# Fitting a helical minibinder to a DUF3037 protein

The surface this binder covers, on a DUF3037 domain-containing protein from Acinetobacter, is mainly one face of a helix and the loop that follows it. Nonpolar side chains run along that face, with histidines and acidic residues beside them. All structures and binding effects described here are computed, and none has been measured.

Target sequence: MSNLYIVENSQNQRLLRGEWSLIQWNPDIATEELLNIGVALNIEGELQFKMLDYFERLTCLFDESVVQHLQDVIELSEHALKNNCTNFSDQIVWKTKGNTKGSSESEILDRLYNRVITLGKPCQNKNVIRHEFKVVHSNALINRITKNLRDSFKNEENLLRFLPSEKYIQHQDDSFLVPLRSEKAFGSIVSVVSSNTDKIKANYLTNVNDLKTAAIIENKEPTFFVLTPSDDELNKLDSNRADQIDSLIESLNRKQEQQGIKIESEYSEEVLKDKMAWWARRQVEAA

Starting binder sequence: SEEEMRKALFALYQQLKRIDILFQMGDTTLEQGGTDDQYEFVSNFNRMLDKRKARIEAKIRRLQ

Computed backbone of the complex, before any changes:
């Protein structure tokens, strides 16, 4: 809870004394053995702890789903312990190890941690396991999907007119990418199938801002089609990276919906194409 | 192959079991006297767990 005992009890360099415990994790699936994941120090009934916070060695030994689970267990355990909750999981085993002493609670915890938490020490990085994430580039997607739509509309001239050969609208000195255009509505498309969150944000905002601006200028209803990574592609990344990408895309979509942009989001290019075809058919019916 | 598919399904069900353990940990901490900070933390954590669970369940459906 607090290090106030050190401040309250010492005007000089007196040694603190306490009882320490090893905190171990008992996984059901990844190993048959208890893993050292932290140390605890009890001084006059006040509990302090230091938990595993470096996971690179674990990723060398275990698959990413197991490492992510342990990270979650530790995060929940730390929050529970800070709130004086002690019996929160059958997976956590406490082993009292005996007495210890030192100059401060943090010095004692750091020393004990470094002695017994060997999985928390950095390892020499060589040949990290690579997952082959397949990027879908937006320009390639736009060209391919509009071609496939035109092929689907081959004998339907009333639909083909919504897919103009010139994808850009010129206004003054500016160009705006708007591949789908009808009397009432504009549509555009982006791929956010990337493992790079900066590229996801840049591609998304560039295309949606072109659509929004053109739609305001021409008084059109905007629809934005978004190709997202599938769960299969996200699973090639570690769970923290996958969660970051998922959260970013969700946040981007939500912000545009709050501004009145209709978002159609899919992980399948074929399903996204079908949604764009449906959009086009609705334009004919509305006319 | 069938053996690769069976191993993948087994691993996915193990991931679901781990997620259930995390839900149980959150519930247990709240039962021991949750503060407003603890309720907010567990709520946010559970929202993340729900998203992971949905992704895993979708993968299972695609393999079956």
């Amino acid at each position: 809870m607090s290090n106030l005992y050190i401040v309250e009890n010492s005007q000089n360099q007196r040694l603190l004394r306490g009882e320490w415990s090893l905190i171990q994790w008992n996984p059901d699936i990844a190993t048959e053995e208890l893993l050292n994941i932290g140390v605890a120090l009890n001084i006059e009934g006040e509990l302090q702890f230091k938990m595993l916070d470096y996971f690179e060695r674990l990723t060398c030994l275990f698959d990413e789903s197991v490492v992510q689970h342990l990270q979650d267990v530790i995060e929940l355990s730390e929050h529970a312990l800070k709130n004086n909750c002690t019996n929160f999981s059958d997976q956590i085993v406490w082993k009292t190890k005996g007495n210890t002493k030192g100059s401060s609670e943090s010095e004692i915890l750091d020393r004990l941690y470094n002695r017994v938490i060997t999985l928390g020490k950095p390892c020499q990085n060589k040949n990290v396991i690579r997952h082959e994430f397949k990027v879908v580039h937006s320009n390639a997607l736009i060209n391919r999907i509009t071609k496939n739509l035109r092929d689907s509309f081959k004998n339907e001239e009333n639909l083909l007119r919504f897919l103009p050969s010139e994808k850009y609208i010129q206004h003054q000195d500016d160009s705006f990418l708007v591949p789908l255009r009808s009397e009432k509505a504009f549509g555009s498309i982006v791929s956010v199938v990337s493992s790079n969150t900066d590229k996801i944000k840049a591609n998304y905002l560039t295309n949606v801002n072109d659509l929004k601006t053109a739609a305001i200028i021409e008084n059109k209803e905007p629809t934005f089609f978004v190709l997202t990574p599938s769960d299969d592609e996200l699973n090639k990344l570690d769970s923290n990276r996958a969660d970051q990408i998922d959260s970013l895309i969700e946040s981007l979509n939500r912000k545009q919906e709050q501004q009145g942009i209709k978002i159609e989001s899919e992980y399948s290019e074929e399903v996204l194409k079908d949604k764009m075809a449906w959009w086009a058919r609705r334009q004919v019916e509305a006319a | 192959s069938e053996e690769e598919m069976r191993k993948a399904l087994f691993a996915l069900y193990q991931q679901l079991k781990r997620i259930d353990i995390l839900f149980q940990m959150g519930d247990t901490t709240l039962e021991q006297g949750g503060t407003d900070d603890q309720y907010e933390f567990v709520s946010n954590f559970n929202r993340m767990l729900d998203k992971r669970k949905a992704r895993i369940e979708a993968k299972i459906r695609r393999l079956q």

The binder lays two helices against this site. From its first helix, L22 and M25 rest on the target's V73 and L76, and R18 hydrogen-bonds to the target's S65. From its second, F41 and F45 cover the target's E75 and L76, and R52 pairs with the target's D72. Each mutant is made from, and compared with, the best design so far, called the working design.

## The first helix, from H69 to A80 of the target

What happens with I21->F in the binder's first helix? The mutant ranks worse, and the starting sequence remains the working design. Isoleucine lies against the target's H69 and Q91, whereas with phenylalanine the binder cannot be placed with confidence. The ring may be too bulky here, but there are no dependable new contacts to check that against.

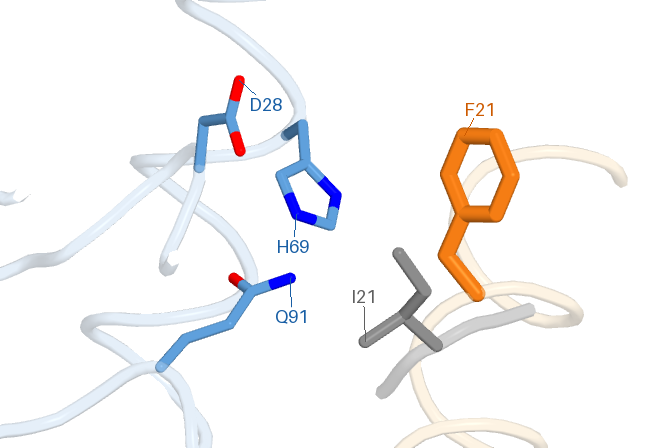
The I21->F swap near the target's D28, H69 and Q91, with the old side chain gray, the new one orange and target residues blue. These views use one predicted model apiece and draw its polar contacts as dashes; the text follows the consensus of the predictions, so the two can differ.

How does T29->M, farther along the same helix, compare? It ranks far better and becomes the working design. Threonine touches only the target's A80, while methionine keeps that contact and extends to L76, H79 and F88. A long, flexible, nonpolar side chain probably fills space that a short one leaves open. The gain comes even though the binder's R52 loses its salt bridge to the target's D243, and R55 loses those to D243 and D246.

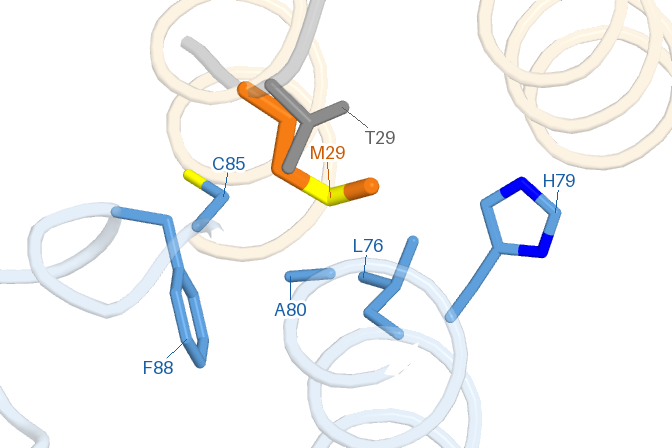
T29->M among the target's L76, H79, A80, C85 and F88.

With M29 in place, what does I21->F do? Again it is expected to hurt, and isoleucine stays. This time the mutant has a pose to examine. Where I21 now meets only the target's Q91, the ring also meets H69 and V73, and the binder's M25 picks up the target's S77. These added contacts do not explain the poorer rank, though both results would fit a ring that is awkward to accommodate.

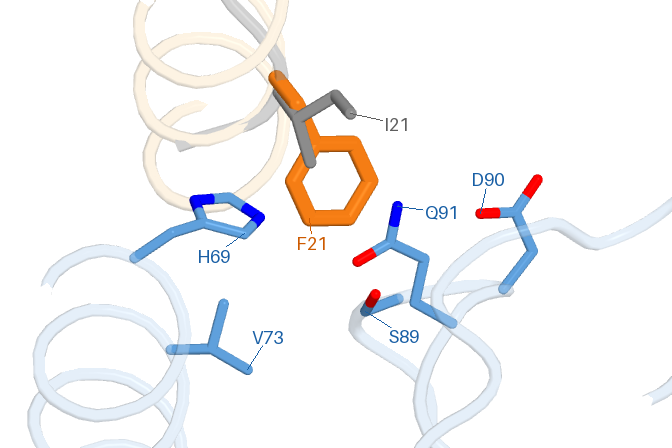
I21->F beside the target's H69, V73, S89, D90 and Q91, with the old binder overlaid on the new pose.

## Both helices along the target's S65 to L76

What follows from combining R18->Y in the first helix with F45->L in the second? The pair ranks worse and is dropped. Tyrosine keeps arginine's contact with the target's H69 and adds V66, but gives up the hydrogen bond to S65. Leucine reaches only L76, where phenylalanine also covers D72 and E75.

The binder shifts as well, parting its L22 from the target's L76 and its M29 from F88. Either the lost hydrogen bond or the smaller side chain could contribute, and this mutant cannot separate them.

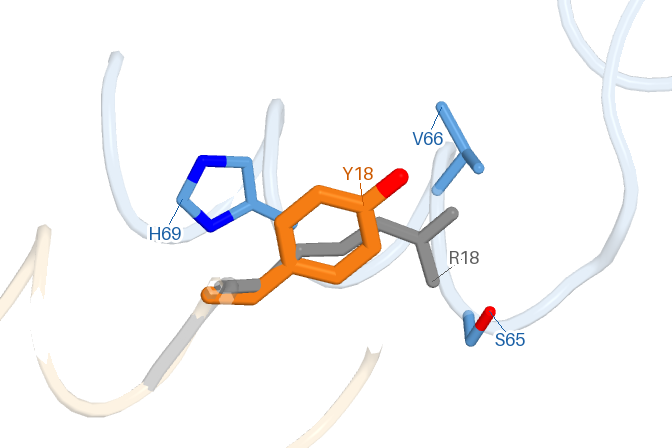
R18->Y next to the target's S65, V66 and H69, with the old binder overlaid on the new pose.

How does the binder fare with L22->P and D37->N? Together these swaps are expected to hurt, so neither is kept. Leucine in the middle of the first helix spans the target's H69, D72, V73 and L76, and proline retains only H69. Proline also lacks the backbone NH that a helix uses for hydrogen bonding.

In the second helix, D37 hydrogen-bonds to the target's H79, which the neutral asparagine hardly reaches. The binder's M29 also loses L76 and F88, and its F41 loses E75. Proline is the likelier culprit on chemical grounds, but neither swap is tested alone.

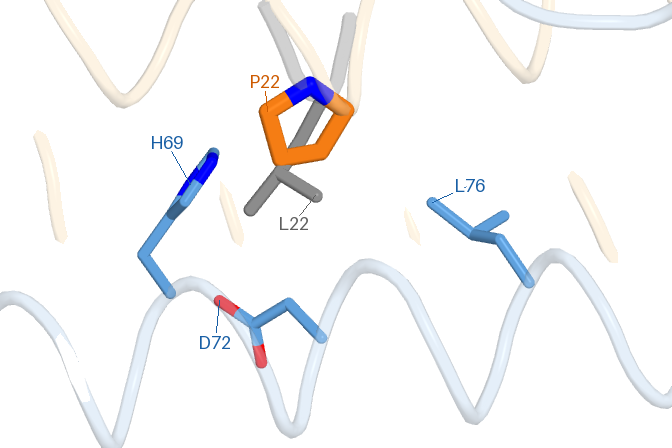
L22->P facing the target's H69, D72 and L76, with the old binder overlaid on the new pose.

What about R18->S by itself? This mutant ranks worse, leaving arginine in the working design. Serine still touches the target's H69, but the hydrogen bond to S65 is gone. Tyrosine loses the same bond, which suggests that arginine's long reach and hydrogen-donating tip suit this end of the site.

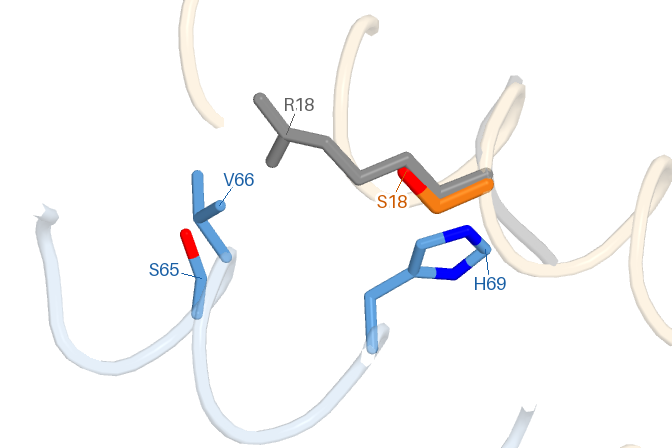
R18->S near the target's S65, V66 and H69.

## The second helix and the target's acidic residues

What is the effect of F45->Y, which adds a hydroxyl to the ring? The swap is expected to hurt and is not carried forward. Tyrosine keeps phenylalanine's contacts with the target's D72, E75 and L76, and even forms a hydrogen bond to D72. Elsewhere, however, the binder's M29 comes away from L76 and F88, and its F41 from E75. Making room for the hydroxyl may loosen the neighboring packing, at a cost the new bond does not repay.

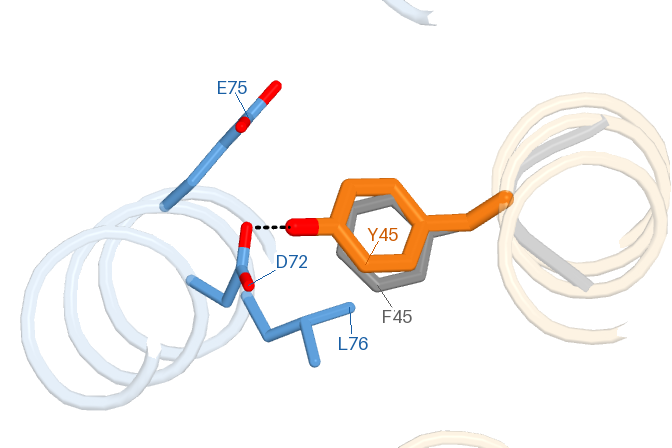
F45->Y against the target's D72, E75 and L76, with the old binder overlaid on the new pose.

Where does R52->I, about two turns farther along, leave the design? It ranks far worse, and R52 stays. Arginine forms a salt bridge with the target's D72, while the isoleucine mutant has no reliable placement on the target. A branched, nonpolar side chain is plausibly a poor partner for this acidic patch. Without a pose, the loss of charge cannot be told apart from other effects of isoleucine.

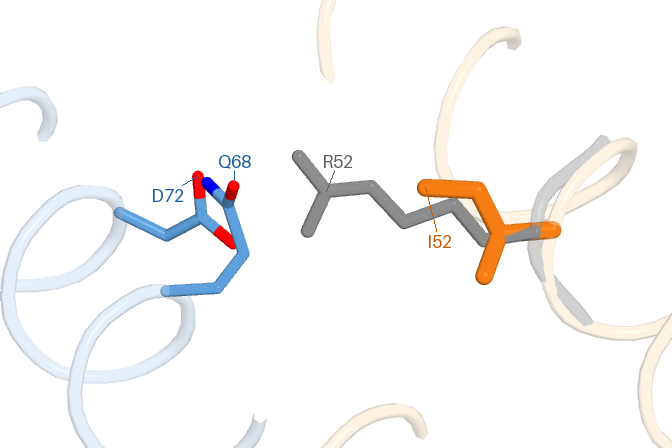
R52->I near the target's Q68 and D72, with the mutant overlaid on the earlier design's pose.

How does M48->R, between those two positions, turn out? The mutant ranks better and takes over as the working design, now carrying M29 and R48. Methionine only grazes the target's D72, whereas arginine forms salt bridges with E75 and D243. The likely benefit is that a long, positive side chain reaches carboxylates to which methionine offers little.

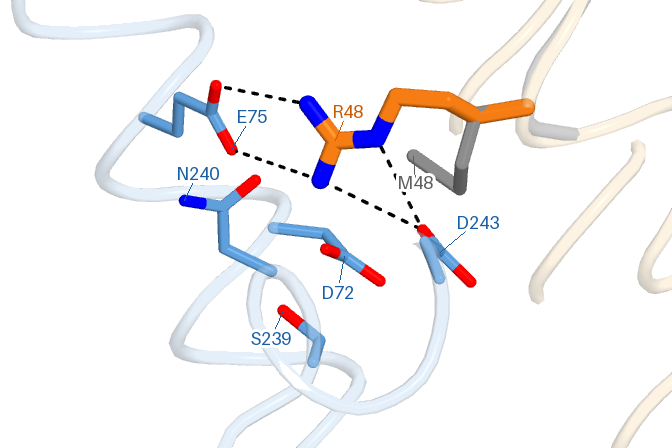
M48->R with the target's D72, E75, S239, N240 and D243, the old binder overlaid on the new pose.

## Around the target's H79 and F88

What comes of D37->E, near the start of the second helix? It ranks about the same, so the working design keeps aspartate. The longer glutamate rests against the target's H79 instead of hydrogen-bonding to it, and the binder's R55 regains its salt bridge with the target's D243. These changes may offset each other, or both may matter little.

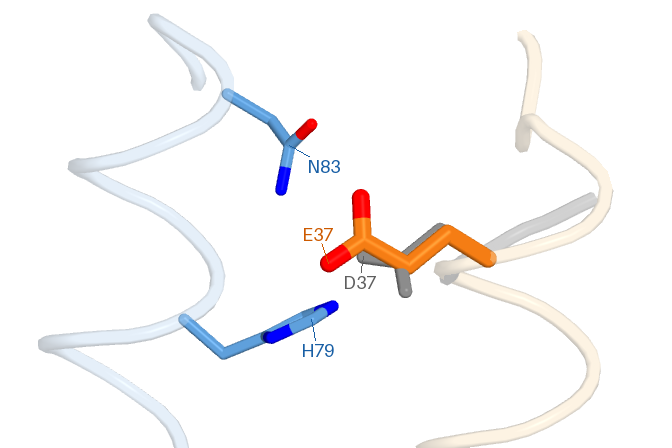
D37->E beside the target's H79 and N83, with the old binder overlaid on the new pose.

What do M29->Y and E31->K do together in the first helix? They are expected to help, and both join R48 in the working design. Methionine lies against the target's L76, H79, A80 and F88. Tyrosine trades L76 and F88 for C85, and adds hydrogen bonds to N83 and to both the side chain and backbone of H79. Meanwhile the binder's L22 loses L76, and its Q32 loses C85.

Position 31 has no lasting target contact as either glutamate or lysine. Tyrosine's mix of packing and hydrogen bonding is therefore the more visible explanation, but the charge reversal could contribute, and the credit belongs to the pair.

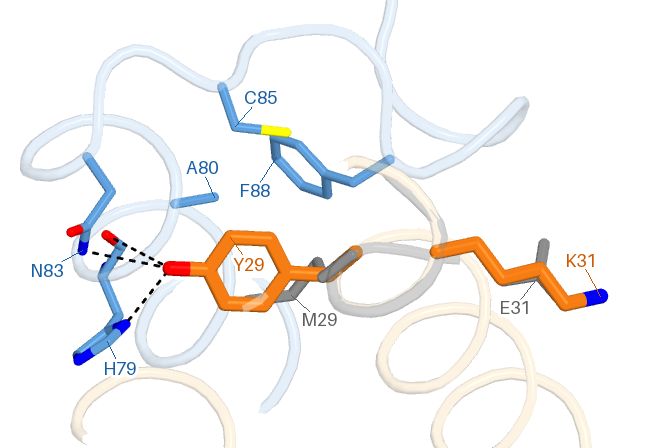
The M29->Y, E31->K mutant with the target's H79, A80, N83, C85 and F88, the old binder overlaid on the new pose.

How does M25->V, a turn earlier in that helix, rank? Worse, so methionine is retained. Both side chains touch the target's L76, F88 and S89, but only methionine reaches V73. The binder's Y29 gains a contact with L76, apparently too little to compensate. Valine probably leaves this nonpolar patch underfilled, and its branching is also less favorable in a helix.

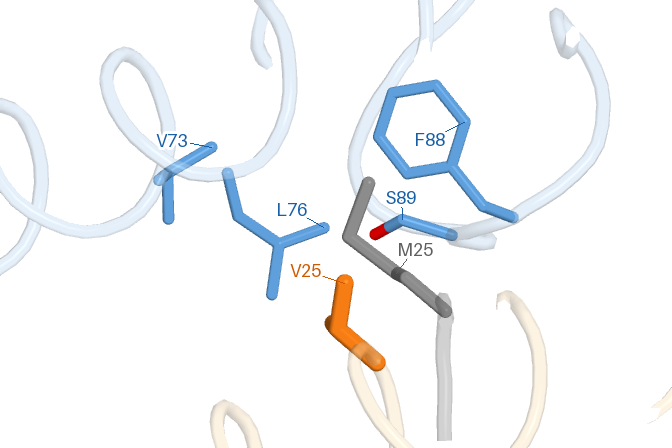
M25->V among the target's V73, L76, F88 and S89.

Now that Y29 and K31 are present, what does D37->E do? Once more the rank is about unchanged, and D37 stays. Here glutamate preserves aspartate's hydrogen bond to the target's H79. The result is similar with or without that bond, so the position seems to accept either acidic side chain.

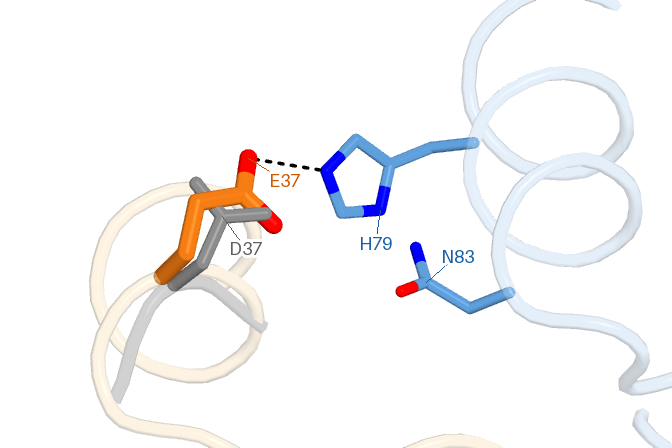
D37->E near the target's H79 and N83, with the old binder overlaid on the new pose.

## The far end of the second helix

What happens when R52->S is paired with A58->H? The mutant ranks about level with the working design and is not adopted. Arginine touches the target's Q68 and pairs with D72, while serine makes no persistent target contact. Neither alanine nor histidine makes one at position 58.

The D72 salt bridge is thus dispensable in this mutant, despite the large drop with R52->I. Perhaps R48, absent then, now supplies enough positive charge, or a small polar residue is tolerated where isoleucine is not. An offsetting effect of H58 cannot be excluded.

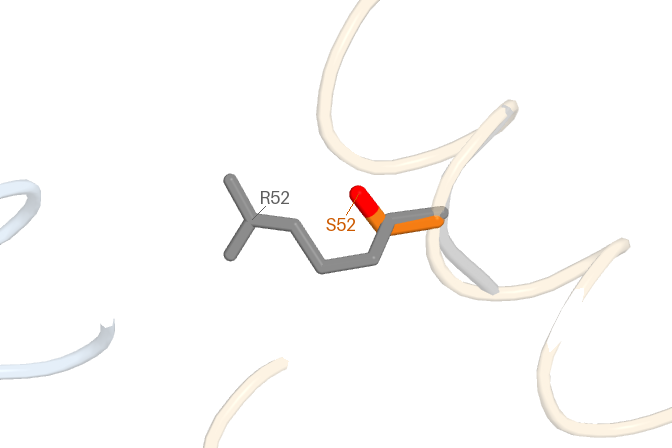
R52->S, with the old binder overlaid on the new pose and no target residue close enough to be drawn.

## The whole interface

The best design overall carries T29->Y, E31->K and M48->R. It ranks far better than the start, and its interface is predicted with confidence. In this complex, R48 pairs with the target's E75, without the D243 bridge seen earlier.

Final binder sequence: SEEEMRKALFALYQQLKRIDILFQMGDTYLKQGGTDDQYEFVSNFNRRLDKRKARIEAKIRRLQ

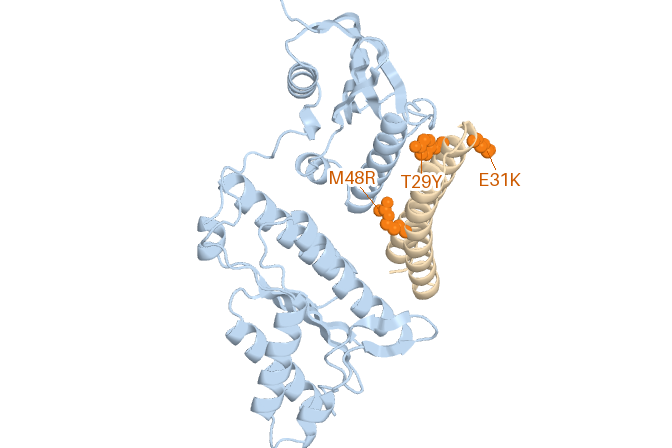
The final complex, with the target pale blue, the binder pale orange and the side chains that differ from the start as orange spheres.

The predictions favor a binder that covers the target's V73, L76 and F88 with nonpolar side chains, using L22 and M25 from the first helix and F41 and F45 from the second. Position 29 does best with a large residue, either methionine for packing or tyrosine, tested alongside K31, for packing plus hydrogen bonds to the target's H79 and N83.

Around that core, they favor arginine at 18 for the target's S65, arginine at 48 for E75, and either acidic residue at 37 for H79. Arginine at 52 suits D72, though it may be replaceable once R48 is present. The swaps to avoid, as computed, are phenylalanine at 21, serine at 18, valine at 25, tyrosine at 45 and especially isoleucine at 52. Proline at 22 with asparagine at 37, and tyrosine at 18 with leucine at 45, are disfavored as pairs.